The binder covered a surface of NADH-quinone oxidoreductase made up of a β-sheet, the exposed strand at its edge, and a neighbouring helix. Backbone groups along the edge strand were available for hydrogen bonding, and the side chains around them were a mixture of hydrophobic and charged. All structures were modelled, and every change in binding was judged by calculation rather than by experiment.

Target sequence: MADRAMIDVLKEKLGSIINDISQPRKRRIYLSVDRENVQEAARVIFYDLGGRLCTASGIDTMPGVEIIYHFFIEHPDYEKIMVNLKTLAPKPDLITKSVGAVFKAAEWIEREIAEMFGVTFEGHPDPRKLLLADDWPEGLYPLRSDYPQKDVEGFEPQDVDEPHPDATHLL

Starting binder, a minibinder of 68 residues: SDDPNEPYISVDIEVKLFRDDDGNIMAAIFGTFTPSPAVPEEVANKFKYGVIDDTIDATMELIDKLQN

A model of the two together, with the target as the first chain:
């Protein structure tokens, strides 16, 4: 364990959910997972591997917004290395699951990304989430203007259509 | 830009600094990377992640200075 490269540890612990993993620089590992698996990947990196969230990136691309969580591994048994966890919030709905629901450090950064790109982070624990108790399509009211607002788009769903305690705006 | 076979990558990066509830200065990185058709996808991806890595390093140095 202590003598294993972090990339091999990640493959062992997360191999069933990793879509792609590479180490393009000596101290930088990138791995990608589907949005359905981002919370589990974040949980393993944060709690089991001792990763500290340094920052996160939102990157606008044609298929959607890539969300990259940049963790620095500080566990004494592992080399100090950055592990970059990537997922995609696909267009047109821009929905992914909140890593802020797994640990607190991601809450603020996710809110900034949501505000900038209109990404909906399902399960985000921010108290203002009640104002974002989105219905559809946006999970955010917000209908910020950066991305289609719920009622303005009409059919670019998504957020929450479950028996949301509050509301389901569309239908 | 004048040559249809010219390889280039257009990059737009924004770093937003903010304070969390504990007063710590944090950052979020926003990027758009648009390679010309002459740039192979694998080359563009390596460049993108290199720029992101360098941006993180510069951003963390800036945060350290502002946090003091």
């Amino acid at each position: 364990m202590a003598d294993r490269a972090m990339i091999d540890v990640l493959k062992e612990k997360l191999g069933s959910i990793i879509n792609d993993i590479s180490q393009p620089r000596k101290r930088r590992i990138y791995l990608s997972v589907d949005r359905e698996n981002v919370q589990e990947a974040a949980r393993v990196i944060f709690y089991d591997l001792g990763g500290r969230l340094c920052t996160a990136s939102g990157i606008d691309t044609m298929p959607g917004v890539e969300i990259i969580y940049h963790f620095f591994i500080e566990h004494p048994d592992y080399e100090k290395i950055m592990v970059n966890l990537k997922t995609l919030a696909p267009k047109p709905d821009l929905i992914t699951k909140s890593v802020g629901a797994v640990f607190k450090a991601a809450e603020w950064i996710e809110r900034e990304i949501a505000e900038m790109f209109g990404v909906t982070f399902e399960g985000h624990p921010d108290p203002r989430k009640l104002l974002l108790a989105d219905d559809w399509p946006e999970g955010l009211y917000p209908l910020r203007s950066d991305y289609p607002q719920k009622d303005v788009e009409g059919f670019e769903p998504q957020d929450v259509d479950e028996p949301h305690p509050d509301a389901t705006h569309l239908l | 830009s004048d040559d249809p076979n010219e390889p280039y990558i257009s990059v737009d990066i924004e770093v937003k600094l903010f304070r969390d509830d504990d007063g710590n200065i944090m950052a979020a990185i926003f990027g758009t990377f648009t390679p010309s058709p002459a740039v192979p996808e694998e080359v563009a991806n390596k460049f993108k992640y290199g720029v992101i890595d360098d941006t993180i390093d510069a951003t963390m140095e800036l945060i350290d200075k502002l946090q003091n």

In the starting model, the binder's second strand extended the target's sheet, with I29 and G31 hydrogen bonded to the backbone of target A56, G58 and D60. Binder F18 and F30 rested against the target helix, together covering W108, I109, E112, I113, M116 and F117. The binder's first helix lay across the sheet, where its D53, D54 and D57 formed salt bridges with the patch made by target R25 and R28. Each step mutated the running best, initially this design, and was compared with it.

The first step, R to V at position 19, left predicted affinity about the same. This arginine in the binder's first strand had only grazed target W108, and the valine made no lasting contact. The position appeared to contribute little to the interface, and the mutation was not kept.

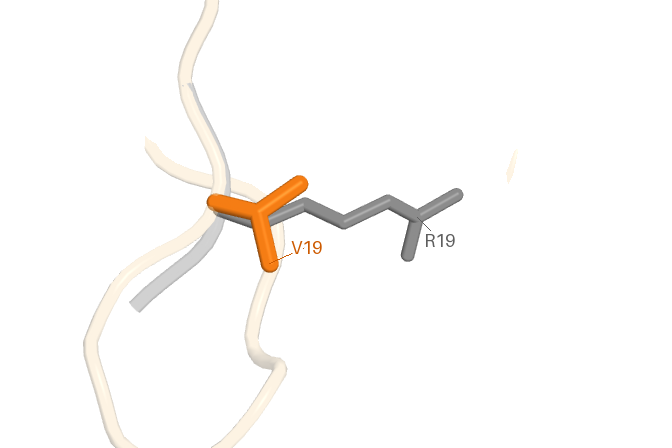
R to V at position 19, with the old binder laid onto the new pose; old side chains are gray, new ones orange and target residues blue, though none is close enough to be drawn here. Dashes in these pictures mark polar contacts in a single prediction; the text counts only contacts that most of the models share.

Changing I to V at position 29 was neither favored nor disfavored by the calculation. Like isoleucine, valine in this second-strand position lay against target S57 and bonded to the backbone of A56 and G58. Both are β-branched residues that suit a strand, which probably made them interchangeable, although binder I56 lost its contact with target M82. The isoleucine stayed.

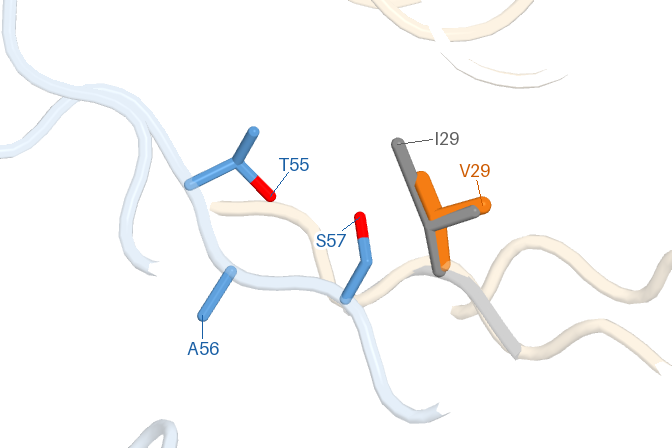
I to V at position 29, beside target T55, A56 and S57.

G to A at position 31 made no appreciable difference to predicted affinity. The backbone hydrogen bonds to target G58 and D60 persisted, suggesting that there was room for a methyl group within the strand pairing. Elsewhere, binder D53 lost its salt bridge to target R28 at no evident cost. The starting design remained the running best.

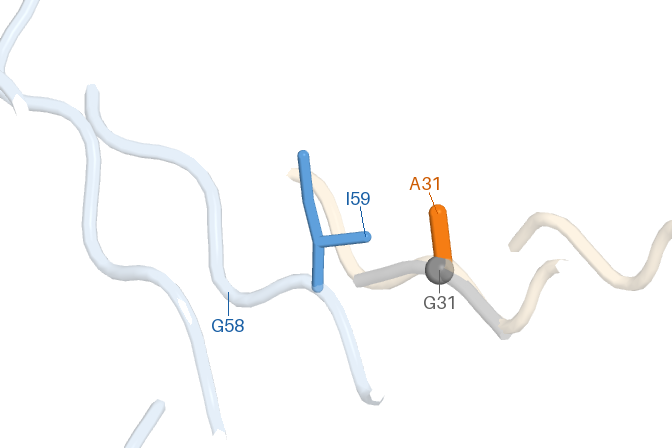
G to A at position 31, near target G58 and I59, with the old binder laid onto the new pose.

With E to F at position 14, predicted affinity held level. The glutamate, in the first strand, had just reached target M116. The phenylalanine settled against target L143, as did binder F30. This added hydrophobic contact at the margin of the site brought no computed benefit, and the mutation was set aside.

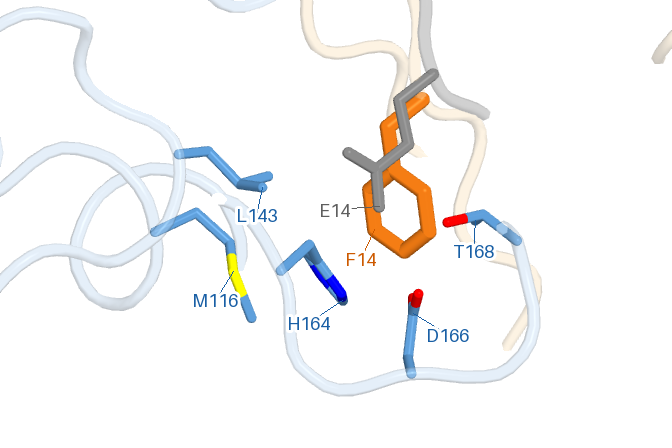
E to F at position 14, with target M116, L143, H164, D166 and T168.

Mutating I to Y at position 29 decreased predicted affinity. Tyrosine preserved the backbone bonds and the contact with target S57, and also reached T55. Binder I56 parted from target M82, but that had happened harmlessly with valine, so the contacts did not explain the decrease. A large aromatic ring may have fitted here less well than a compact, β-branched side chain. The running best was unchanged.

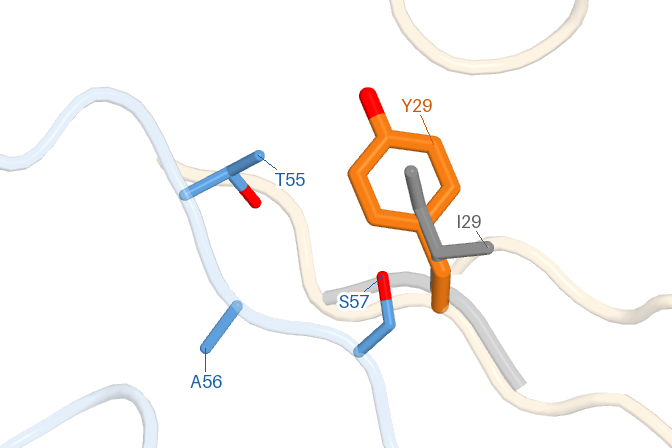
I to Y at position 29, beside target T55, A56 and S57.

The next step, V to I at position 11, increased predicted affinity and became the running best. Neither residue at this first-strand position made steady contact with the target, but binder F33 gained a backbone hydrogen bond with target D60, lengthening the strand pairing. The effect was presumably indirect, with the slightly larger side chain perhaps adjusting the binder's own packing and so the placement of its second strand.

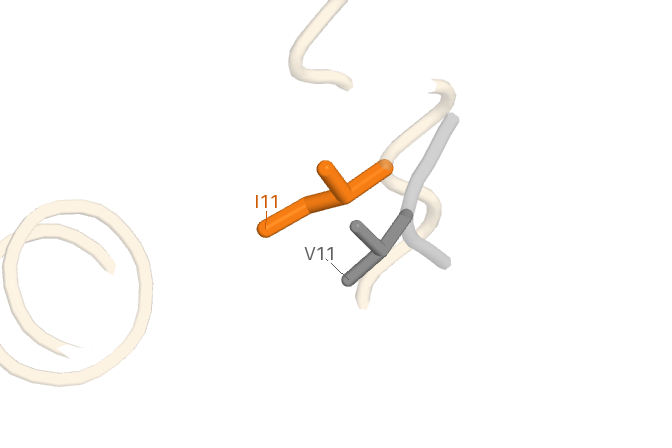
V to I at position 11, with no target residue near enough to be drawn.

I to V at position 52, together with D to E at position 53, was disfavored by the calculation and was not carried forward. In the binder's first helix, I52 had rested on target I59, whereas the shorter valine only skimmed S57, I59 and H70. Glutamate kept the salt bridge to target R25 and the hydrogen bond to Y30, but lacked aspartate's salt bridge to R28. The bond from binder F33 to target D60 also disappeared, as did the salt bridge from binder D54 to target R25. Either mutation could have been responsible, though both changed side-chain length while conserving chemistry.

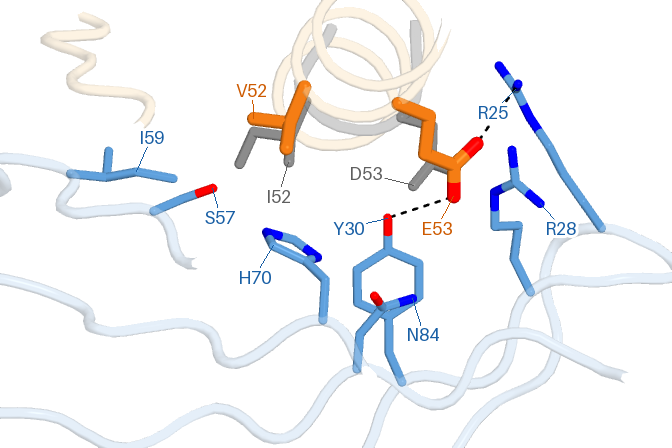
I to V at position 52 and D to E at position 53, among target residues including R25, R28, Y30 and I59.

Combining T to V at position 32 with T to R at position 34 increased predicted affinity, and both second-strand mutations entered the running best. Position 32 remained in only marginal contact with target D60. At position 34, where threonine had made no steady contact, arginine formed a salt bridge with D60 and a hydrogen bond to its backbone. These interactions plausibly outweighed the approach of like charges, binder R34 to target K91 and binder K48 to target K86, but neither mutation was tested alone.

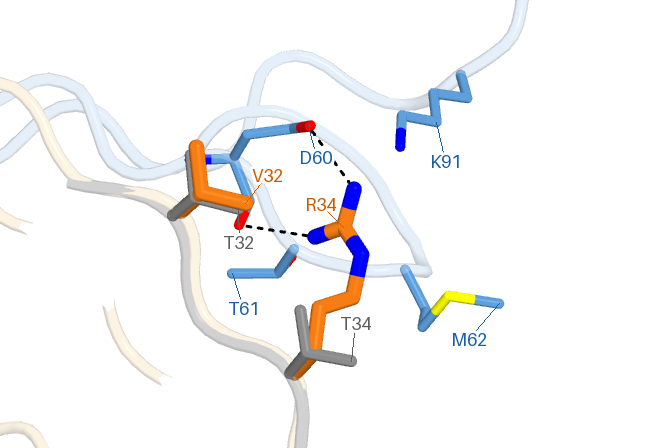
T to V at position 32 and T to R at position 34, near target D60, T61, M62 and K91, with the old binder laid onto the new pose.

G to A at position 31 was then made in this new background, and predicted affinity was essentially unchanged. Alanine retained the backbone bonds and now touched target I59. Binder K48 also gained contact with I59, and binder Y49 with target K86. As before, the methyl group was tolerated without advantage, and glycine was retained.

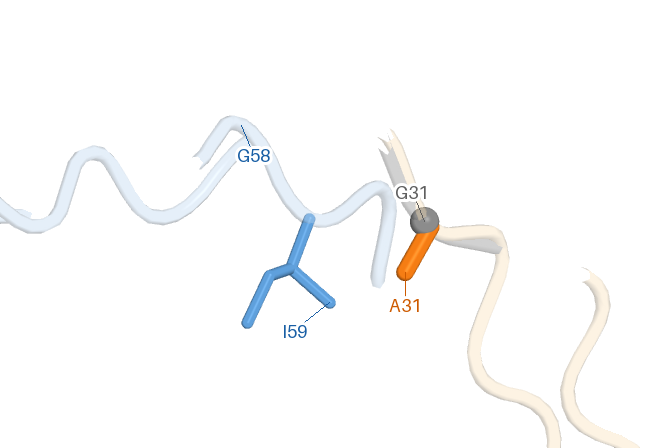
G to A at position 31, beside target G58 and I59.

Pairing D to M at position 21 with A to L at position 28 had no clear effect on predicted affinity. The loop aspartate had been barely within reach of target K104, and methionine found no steady partner. In the second strand, leucine kept alanine's contact with target I109 and added A56, E112 and I113. However, the binder shifted, and among other changes its K16 stopped packing against target E112. The rearrangement may have offset any gain from the larger side chain, and neither mutation was kept.

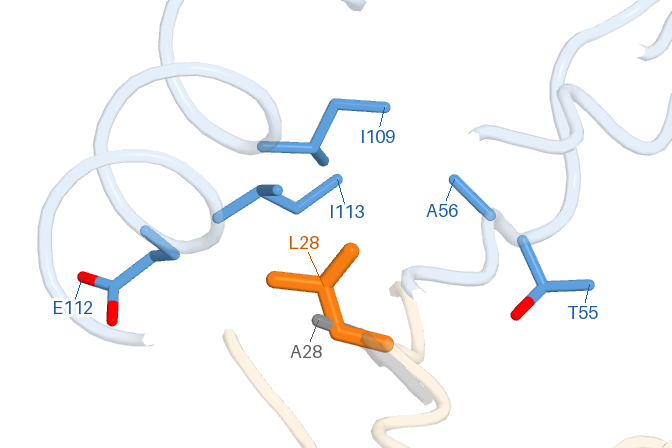
A to L at position 28, with target T55, A56, I109, E112 and I113.

I to D at position 9, made with D to V at position 53, decreased predicted affinity sharply. The variant could not be placed reliably on the target, so only the earlier contacts offered clues. Valine could supply neither the salt bridges of D53 to target R25 and R28 nor its hydrogen bond to Y30. Binder I9 had made no steady target contact, but a charge in its place might have disturbed the fold around the first strand. The two effects could not be separated, and the pair was discarded.

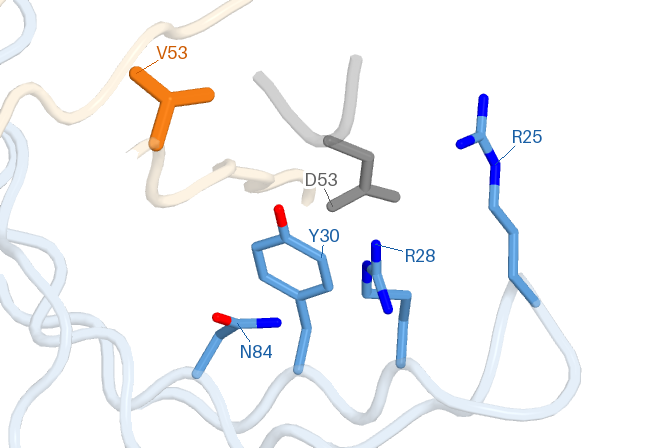
D to V at position 53, near target R25, R28, Y30 and N84, with the variant laid onto the earlier design's pose.

F to K at position 30, combined with F to H at position 33, was strongly disfavored by the calculation. Lysine still lay against target M116 and F117, but lost the ring's contacts with E112 and I113. Histidine kept the backbone bond to target D60 while losing contact with T61. Placing a charge in a largely hydrophobic patch was a likely cost, although the histidine may also have contributed. Both phenylalanines stayed.

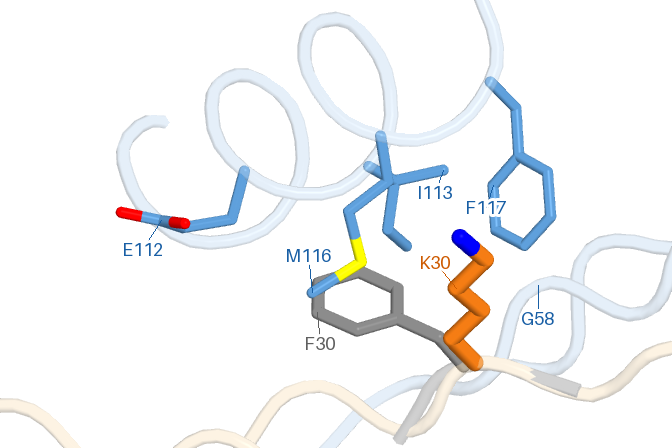
F to K at position 30, with target G58, E112, I113, M116 and F117.

After P to M at position 7 and E to V at position 14, predicted affinity stayed about where it was. Loop position 7 had no steady target contact with either residue, and valine gave up only the glutamate's faint contact with target M116. As with the earlier phenylalanine, the identity of position 14 seemed to matter little. Neither mutation was adopted.

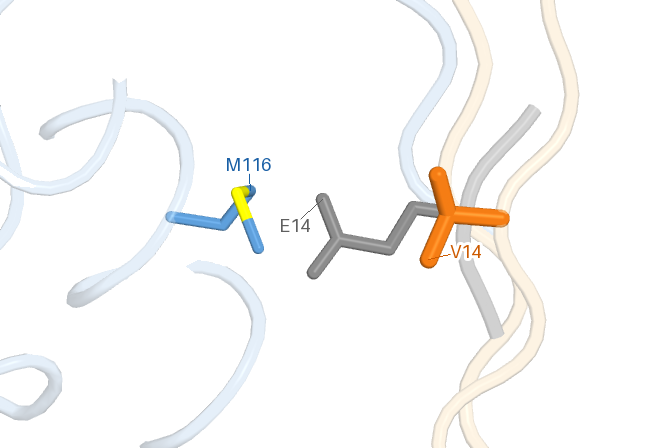
E to V at position 14, near target M116.

Changing I to V at position 56 was favored by the calculation and gave a new running best. In the first helix, isoleucine had lain against target H70 and M82. Valine kept H70 and exchanged M82 for T55 as the binder shifted, while binder D53 ceased to pack against target R25. The smaller side chain may have let the helix sit more comfortably on the sheet, though the contacts alone did not establish this.

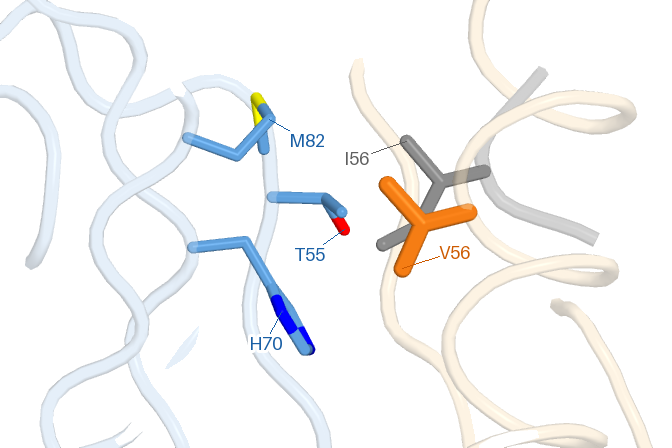
I to V at position 56, with target T55, H70 and M82.

With F to M at position 33, predicted affinity decreased, and the mutation was dropped. Phenylalanine had leaned on target T61 and bonded to the backbone of D60, whereas methionine did neither and merely brushed D60. Because methionine has the same backbone groups, the rigid ring had probably helped to hold this part of the strand in position for pairing.

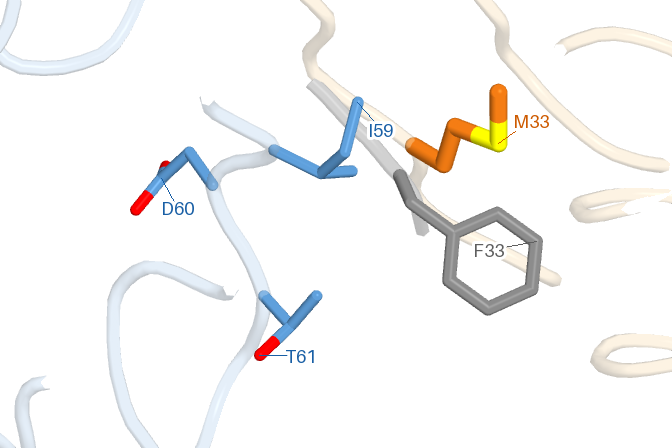
F to M at position 33, beside target I59, D60 and T61.

G to R at position 31 caused a large decrease in predicted affinity and was not kept. Arginine maintained the backbone bonds to target G58 and D60, hydrogen bonded to S57 and lay against I59. Yet the binder shifted, separating its M26 from target I109 and its F33 from target T61, and breaking the bond from its R34 to the D60 backbone. Since alanine had been tolerated, the site apparently had room for a small side chain but not for a long, charged one.

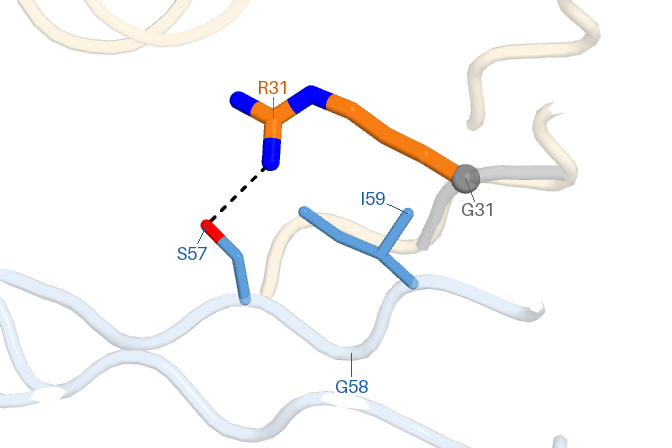
G to R at position 31, beside target S57, G58 and I59.

The best design overall carried V to I at position 11, T to V at position 32, T to R at position 34 and I to V at position 56. Its predicted affinity was far higher than that of the starting design, and its interface was modelled with confidence.

Final binder: SDDPNEPYISIDIEVKLFRDDDGNIMAAIFGVFRPSPAVPEEVANKFKYGVIDDTVDATMELIDKLQN

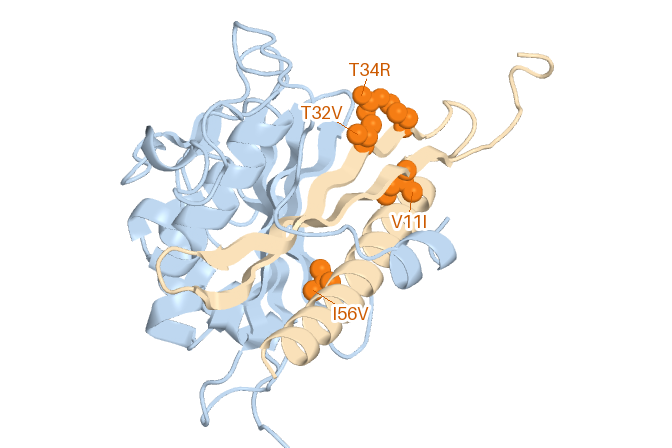
The whole final complex, with the target in pale blue, the binder in pale orange and the side chains that differ from the start as orange spheres.

Taken together, the predictions favored a binder whose second strand paired with the target's edge from A56 to D60. That strand did best with a compact β-branched residue at position 29, glycine or alanine at 31, and phenylalanine at 33. Arginine at 34, reaching target D60, was favored in combination with valine at 32, and isoleucine was preferred to valine at 11, away from the interface. Against the target helix, the best model kept aromatic rings at binder positions 18 and 30, with K16 paired to target E112. Across the sheet, it placed binder Y49 on target Y30, I68 and K86, isoleucine at 52, the smaller valine at 56, and aspartates at 53, 54 and 57 facing target R25 and R28. Of these, positions 16, 18, 49, 54 and 57 were never varied, so their roles rested on modelled contacts alone.

The calculation disfavored bulky residues within the strand pairing, namely tyrosine at 29 and arginine at 31, as well as flexible methionine at 33. It also disfavored the paired mutations that put a charge at position 30 or replaced the aspartate at 53. Extra hydrophobic contact from positions 14 or 28 brought no evident gain, so the predictions favored side chains sized to preserve the strand pairing over those that simply touched more of the target.